The target is a DUF2203 domain-containing protein from a Bdellovibrionales bacterium.

Target sequence: MGEVIAIHQKRFFTLNDARQILPVIRRITRKAHDEVRCLGTQINAVDDPSRKKDLEEAVYRVFKSWHQKITKLGCEAKGMWLVDFDSGQGFYCWRFPESGINHFHGYDEGYRGRVEIH

Starting binder: MTKEQEEFLRLKAKQDLVVDKYLETGDEKDAEEIREIRKKLNKFPPEYDDFAQKFRESGKFEGFKEKVKKEQ

This is the structural model for those sequences.
């Protein structure tokens, strides 16, 4: 047990790097997405304002937990359920439930400015 | 199946198992292990991803994953 873990500078993703980790990212995101949908159903079924508030806070906690998990893997969580992969030249862009990493946008462009890649 | 193909599949199975933990824990140690497994997977040529995809589509991966889990 003598392995030393050095602090590393931010590492950029190649397209292959992003595609390699995508199954992991998708799995984390699906779980969070499904939890938020379940909570949303409960919110719609409840009349008590105090209970609604508790459920809405639970939604926020699920979103924060998702955001943190994505960030710890070196990705950028940009909103439900958008994940960007910093390439050094812009972002490879994925939004749940897209099947693959097929879009890219520049640092000054957002999701709406993304272009298809192959 | 070659030994190199089996090693790749073992890494994929180990990744799935660590992700199982990470989904519950959110711990930095589990995230670090996922990142380290990715580094190892990246050392294999790209055609290994095609092999792994076909293995998953065959339906045999879940049994393989359970075998790997029992060995840990």
């Amino acid at each position: 047990m003598g392995e030393v873990i050095a602090i590393h500078q931010k590492r950029f993703f190649t397209l292959n790097d992003a595609r390699q980790i995508l199954p992991v990212i998708r799995r984390i995101t699906r779980k969070a997405h499904d939890e938020v949908r379940c909570l949303g159903t409960q919110i719609n079924a409840v009349d008590d304002p105090s209970r609604k508030k508790d459920l809405e806070e639970a939604v926020y906690r699920v979103f924060k937990s998702w955001h943190q998990k994505i960030t710890k893997l070196g990705c950028e969580a940009k909103g439900m359920w958008l994940v960007d992969f910093d390439s050094g030249q812009g972002f490879y862009c994925w939004r749940f439930p897209e099947s693959g990493i097929n879009h890219f946008h520049g640092y000054d462009e957002g999701y709406r400015g993304r272009v298809e890649i192959h | 199946m070659t030994k190199e193909q089996e090693e790749f599949l073992r890494l994929k199975a180990k990744q799935d198992l660590v992700v199982d933990k990470y989904l519950e824990t959110g711990d930095e140690k589990d995230a670090e292990e996922i990142r380290e497994i990715r580094k190892k997977l990246n050392k294999f040529p790209p055609e290994y991803d095609d092999f792994a995809q076909k293995f998953r589509e065959s339906g045999k991966f879940e049994g393989f994953k359970e075998k790997v889990k029992k060995e840990q």

Nothing here was measured; the structures and the effects on binding are all computed predictions.

The first step is L23F, in the binder's first helix, where leucine rests against target I28 and K31 and makes a backbone hydrogen bond to K69. Computed binding goes down sharply from the starting design, our reference. No reliable pose emerges, so we can only suspect that the ring fits poorly in this arrangement.

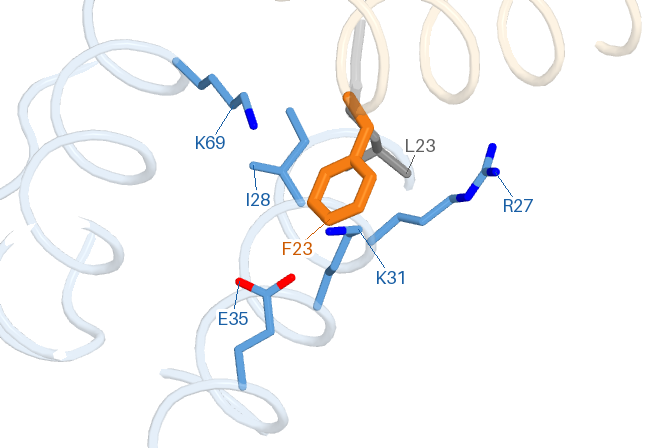
L23F on the reference pose near target I28, K31 and K69, with the old side chain gray, the new one orange and target residues blue. Here and below, any dashes link polar atoms that lie close in one sampled model; the discussion ignores those that don't recur across predictions.

Next, D16Q changes a first-helix aspartate with a backbone hydrogen bond to target R27. This is predicted to be strongly deleterious. The binder's placement becomes uncertain, perhaps because a negative charge beside the arginine matters.

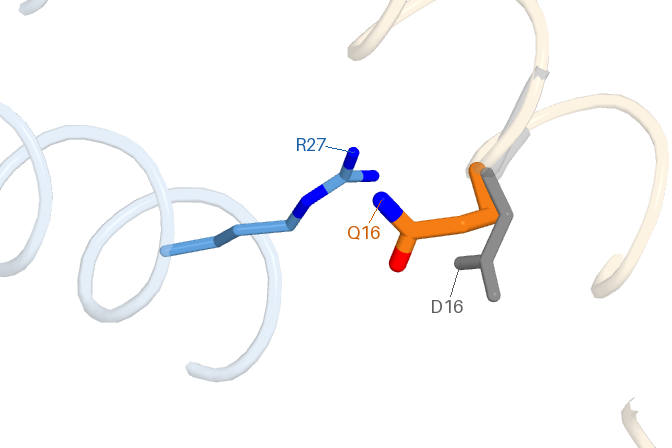
D16Q on the reference pose, beside target R27.

D20Y+E28N+A31K+I34L replaces D20, which forms a salt bridge with target R27, and three second-helix residues: E28 grazes target K72, A31 sits against it, and I34 meets L73. Predicted binding is far weaker, with no dependable pose. Losing the salt bridge and putting lysine beside lysine could both contribute.

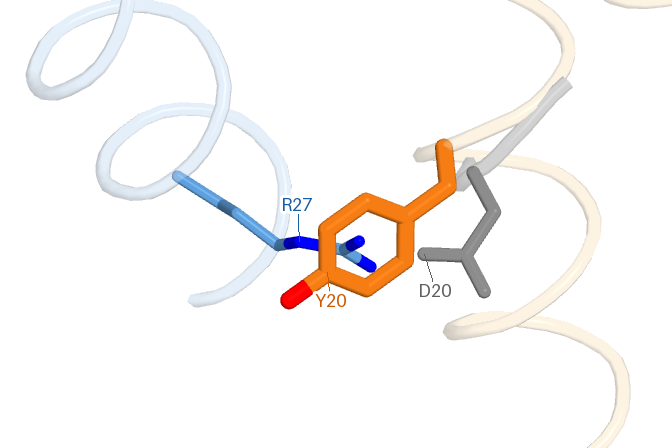
D20Y on the reference pose, with target R27.

L23A+E28Q+E32D+R38K revisits L23 and E28 and adds two second-helix sites: E32 has no lasting contact, while R38 pairs with target D17 and leans on I21. The modelled interaction gets much weaker. A23 keeps only the backbone bond and K38 only the I21 contact. Binder E24 gains a salt bridge to target K31, but D16 loses its bond to R27. The lost leucine packing is one plausible cost.

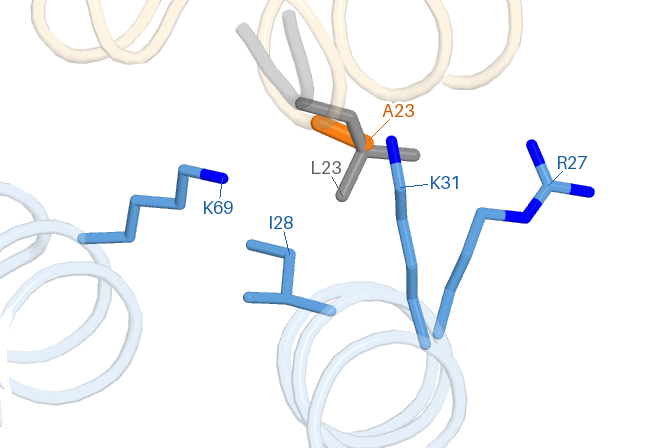
L23A among target R27, I28, K31 and K69.

In Y22H+E24Q+E28K+E32V, the most engaged residue is first-helix Y22, which lies against target I28, K69 and L73 and hydrogen-bonds to the K69 backbone. E24 only brushes target K31, and E28 and E32 are peripheral. The set is predicted to destabilize the complex severely. No pose can be trusted; histidine may be too small and polar to replace tyrosine.

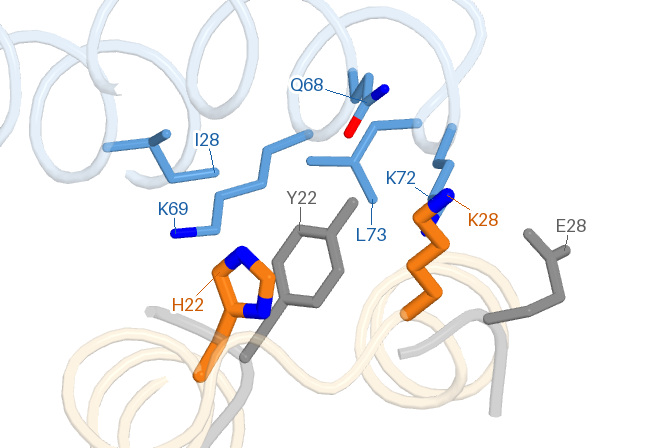
Y22H+E28K on the reference pose, near target I28, K69, K72 and L73.

R38L, alone, removes the arginine that bridges to target D17 and touches I21. Predicted binding is stronger, and this becomes the reference. Leucine keeps the I21 contact, and binder I34 now reaches target V24. A compact hydrophobic side chain probably lets the second helix settle against this nonpolar patch, outweighing the salt bridge.

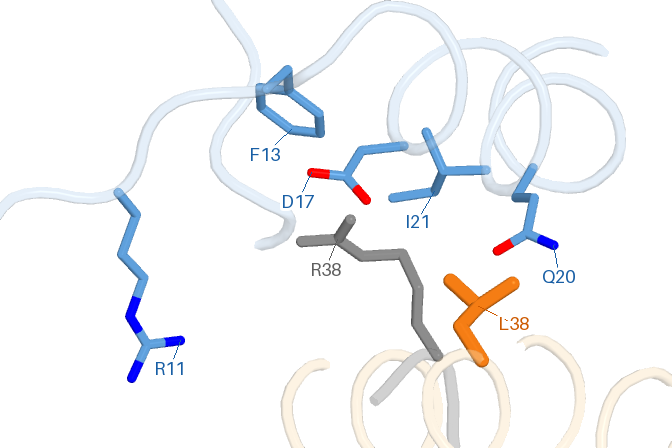
R38L with target D17, Q20 and I21.

With L38 carried forward, V18I enlarges a first-helix valine that has no persistent target contact. The mutation is predicted to be neutral and is not kept. Isoleucine does not engage the target either, which likely explains the indifference.

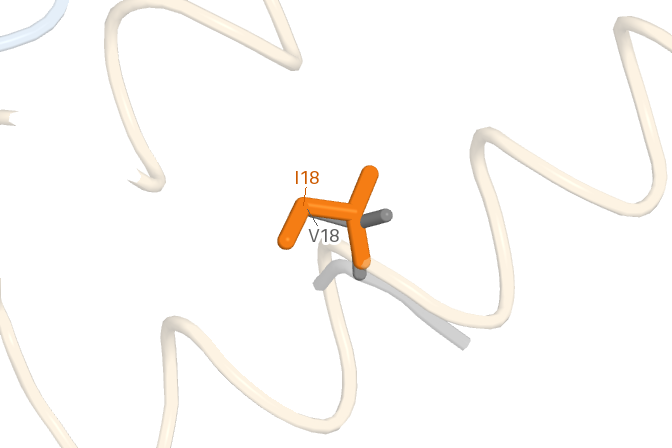
V18I, with no target residue near enough to draw.

D16L+L23A+E28L+R35H alters the contacts of D16 with target R27, L23 with I28 and K31, and E28 with K72. It also replaces second-helix R35, which bonds to the target K72 backbone but sits near the like-charged R11. Computed binding goes down. L16 leans on target R27, and A23 keeps K31 and K69 but loses I28, which binder V19 picks up. H35 meets target R11 and bonds to the L73 backbone. These gains may not repay the lost aspartate and leucine.

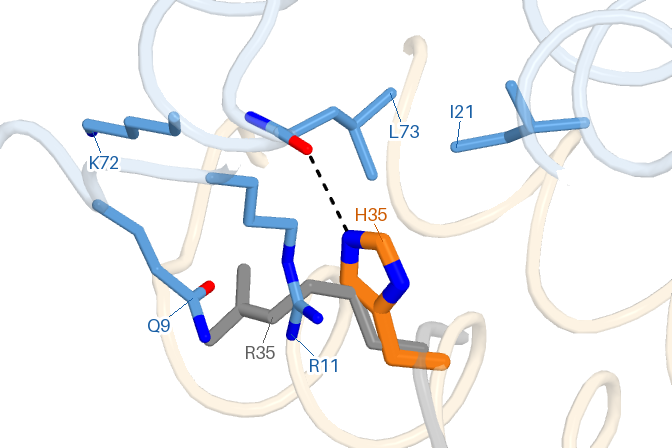
R35H near target R11, K72 and L73.

The next step is V19D+E28W+L38W+N42L. Besides the marginal E28, it involves first-helix V19, against target V24 and R27; L38, against I21; and second-helix N42, which bonds to target N16 and touches Q20. The modelled interaction gets far weaker, leaving no credible pose. Burying aspartate against valine, or crowding position 38, could be responsible.

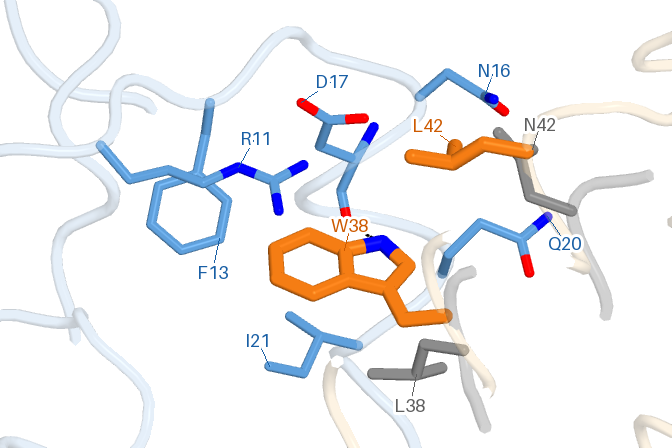
L38W+N42L with target N16, D17, Q20 and I21.

D20E+L23K+G26P+I34V changes the salt-bridge partner of target R27, the leucine on I28 and K31, a loop glycine with a backbone bond to K72, and the isoleucine on V24 and L73. Together they are predicted to be highly deleterious. The docking is unresolved, but lysine among target lysines seems unfavorable, and proline may distort the loop.

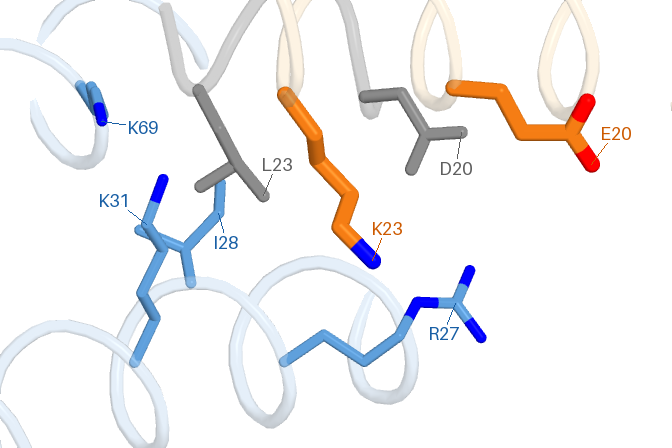
L23K+D20E beside target R27, I28, K31 and K69.

Q15N+D20L+L23F+L38K shortens first-helix Q15, which rests on target V24, and again changes the residues facing R27, I28 and I21. Computed binding drops steeply, without a well-defined pose. Removing an acid from beside arginine and returning a charge to position 38 are both suspects.

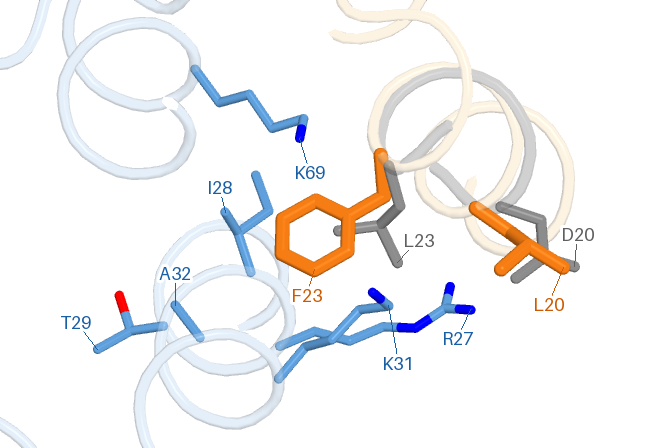
L23F+D20L on the reference pose, near target R27, I28, K31 and K69.

A31Y puts a ring where the binder's alanine touches target K72. This is predicted to destabilize the complex. The binder shifts: Y31 lies on target R11 and L73, and binder K12 and Q15 hydrogen-bond to target Q20. Meanwhile D16 loses its backbone bond to R27, V19 its packing there, and Y22 its contact with I28. The tyrosine apparently finds a new site at the first helix's expense.

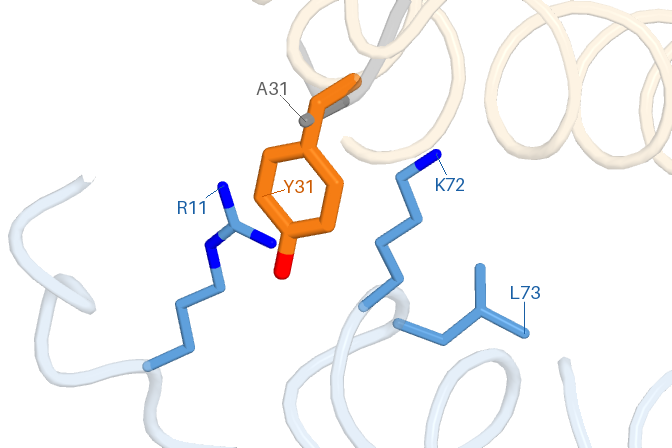
A31Y with target R11, K72 and L73, the old binder laid onto the new pose.

V19I+G26A+E28L+L38M modifies the valine on target V24 and R27, the glycine and glutamate near K72, and the leucine on I21. Predicted binding is much weaker. I19 retains its partners, A26 adds target K69, L28 rests on K72, and binder D16 gains a salt bridge to R27. M38 moves to target Q20, while binder Q15 leaves V24. These contacts do not readily explain so large a loss.

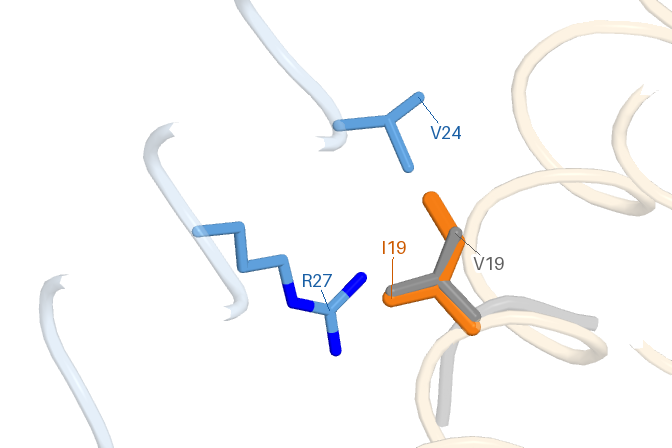
V19I against target V24 and R27.

Q15M+L23F+A31Y+R35W spans both helices: Q15 touches target V24, L23 lies on I28 and K31, A31 meets K72, and R35 bonds to the K72 backbone near R11. The combination is predicted to stabilize the complex and becomes the reference.

The pose shifts. F23 nestles among target I28, K69, K72 and L73, Y31 covers R11 and L73, and W35 lies on R11 and F13, while M15 hardly reaches V24. Binder K12 bonds to target Q20, and D16 trades its backbone bond to R27 for a salt bridge. As with A31Y alone, V19 leaves R27 and Y22 leaves I28. L23F and A31Y were each deleterious in earlier predictions, so context seems decisive: the shift may make room for phenylalanine, while tryptophan replaces repulsion from R11 with packing. No single mutation can take the credit.

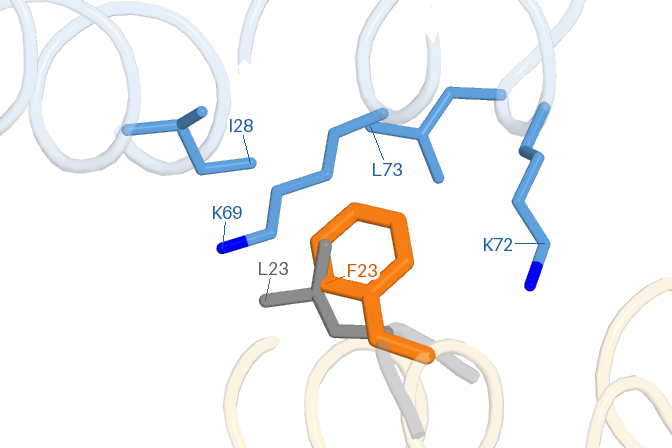
L23F among target I28, K69, K72 and L73, the old binder laid onto the new pose.

From this reference, F23I+W35M+D49K+R56L replaces two of those rings and two third-helix residues: D49, hydrogen-bonded to target Q20, and R56, resting on P23. The modelled interaction weakens greatly, and no convincing pose remains. The smaller side chains may fail to cover the surfaces the rings occupied.

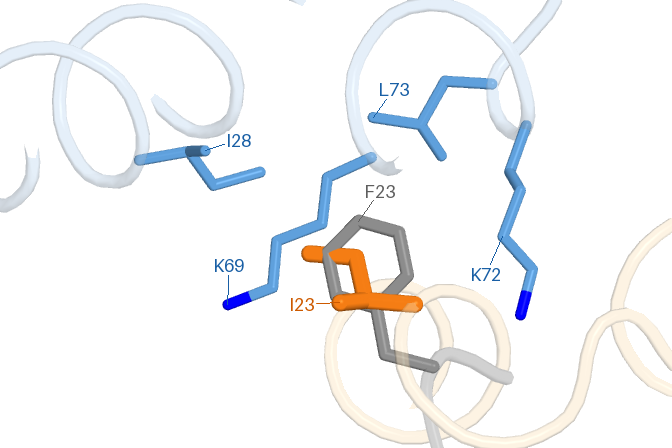
F23I on the reference pose, with target I28, K69, K72 and L73.

D16F+Y22T+L38Q+L41A changes the aspartate paired with target R27, the tyrosine now lying on K72 and bonding to its backbone, and two second-helix leucines against target Q20. Computed binding falls a long way. With the placement uncertain, a combined loss of charge pairing and packing is a reasonable guess.

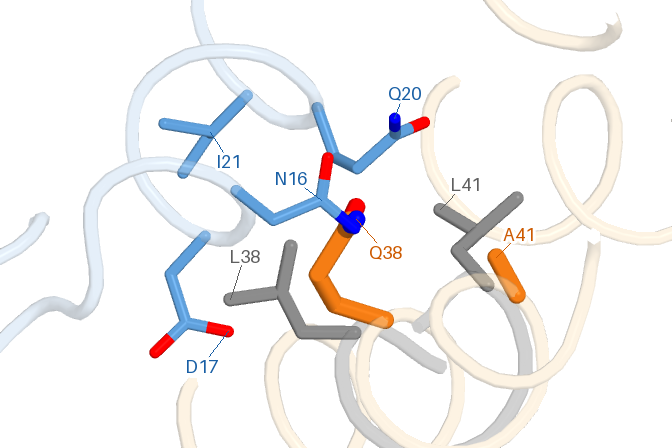
L38Q+L41A on the reference pose, near target N16, D17, Q20 and I21.

The best design overall is Q15M+L23F+A31Y+R35W+R38L, with far stronger predicted binding than the start.

Final binder: MTKEQEEFLRLKAKMDLVVDKYFETGDEKDYEEIWEILKKLNKFPPEYDDFAQKFRESGKFEGFKEKVKKEQ

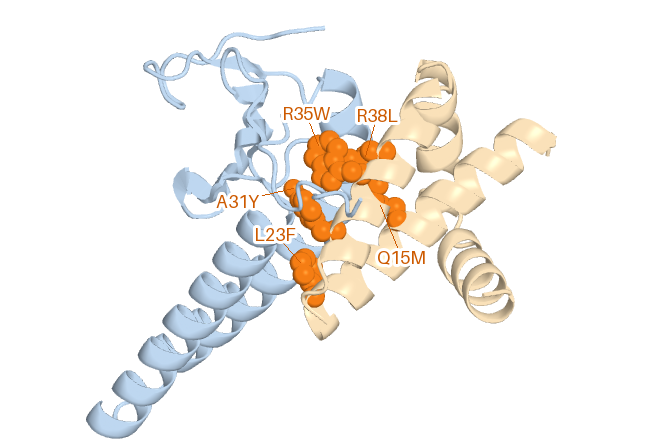
The final complex, target pale blue and binder pale orange, with the mutated side chains as orange spheres.

The predictions favor a binder that covers the target's nonpolar patches and offers acids to its R27, here through D16 and D20. They favor a small hydrophobe at binder position 19, against target V24 and L73; tyrosine at 22, against K72; and leucine at 38, which joins L41 on target Q20. Aromatics at 23, 31 and 35 are favored as a set, reaching from target I28 across L73 to R11 and F13. Polar K12, N42 and D49 complete the interface with hydrogen bonds around target N16, D17 and Q20.

The predictions argue against neutralizing binder D16 or introducing the ring at 23 or 31 alone. More tentatively, since these mutations came in groups, they also discourage removing the acid at 20, shrinking 22 or 23, and placing charges at 19, 23 or 38.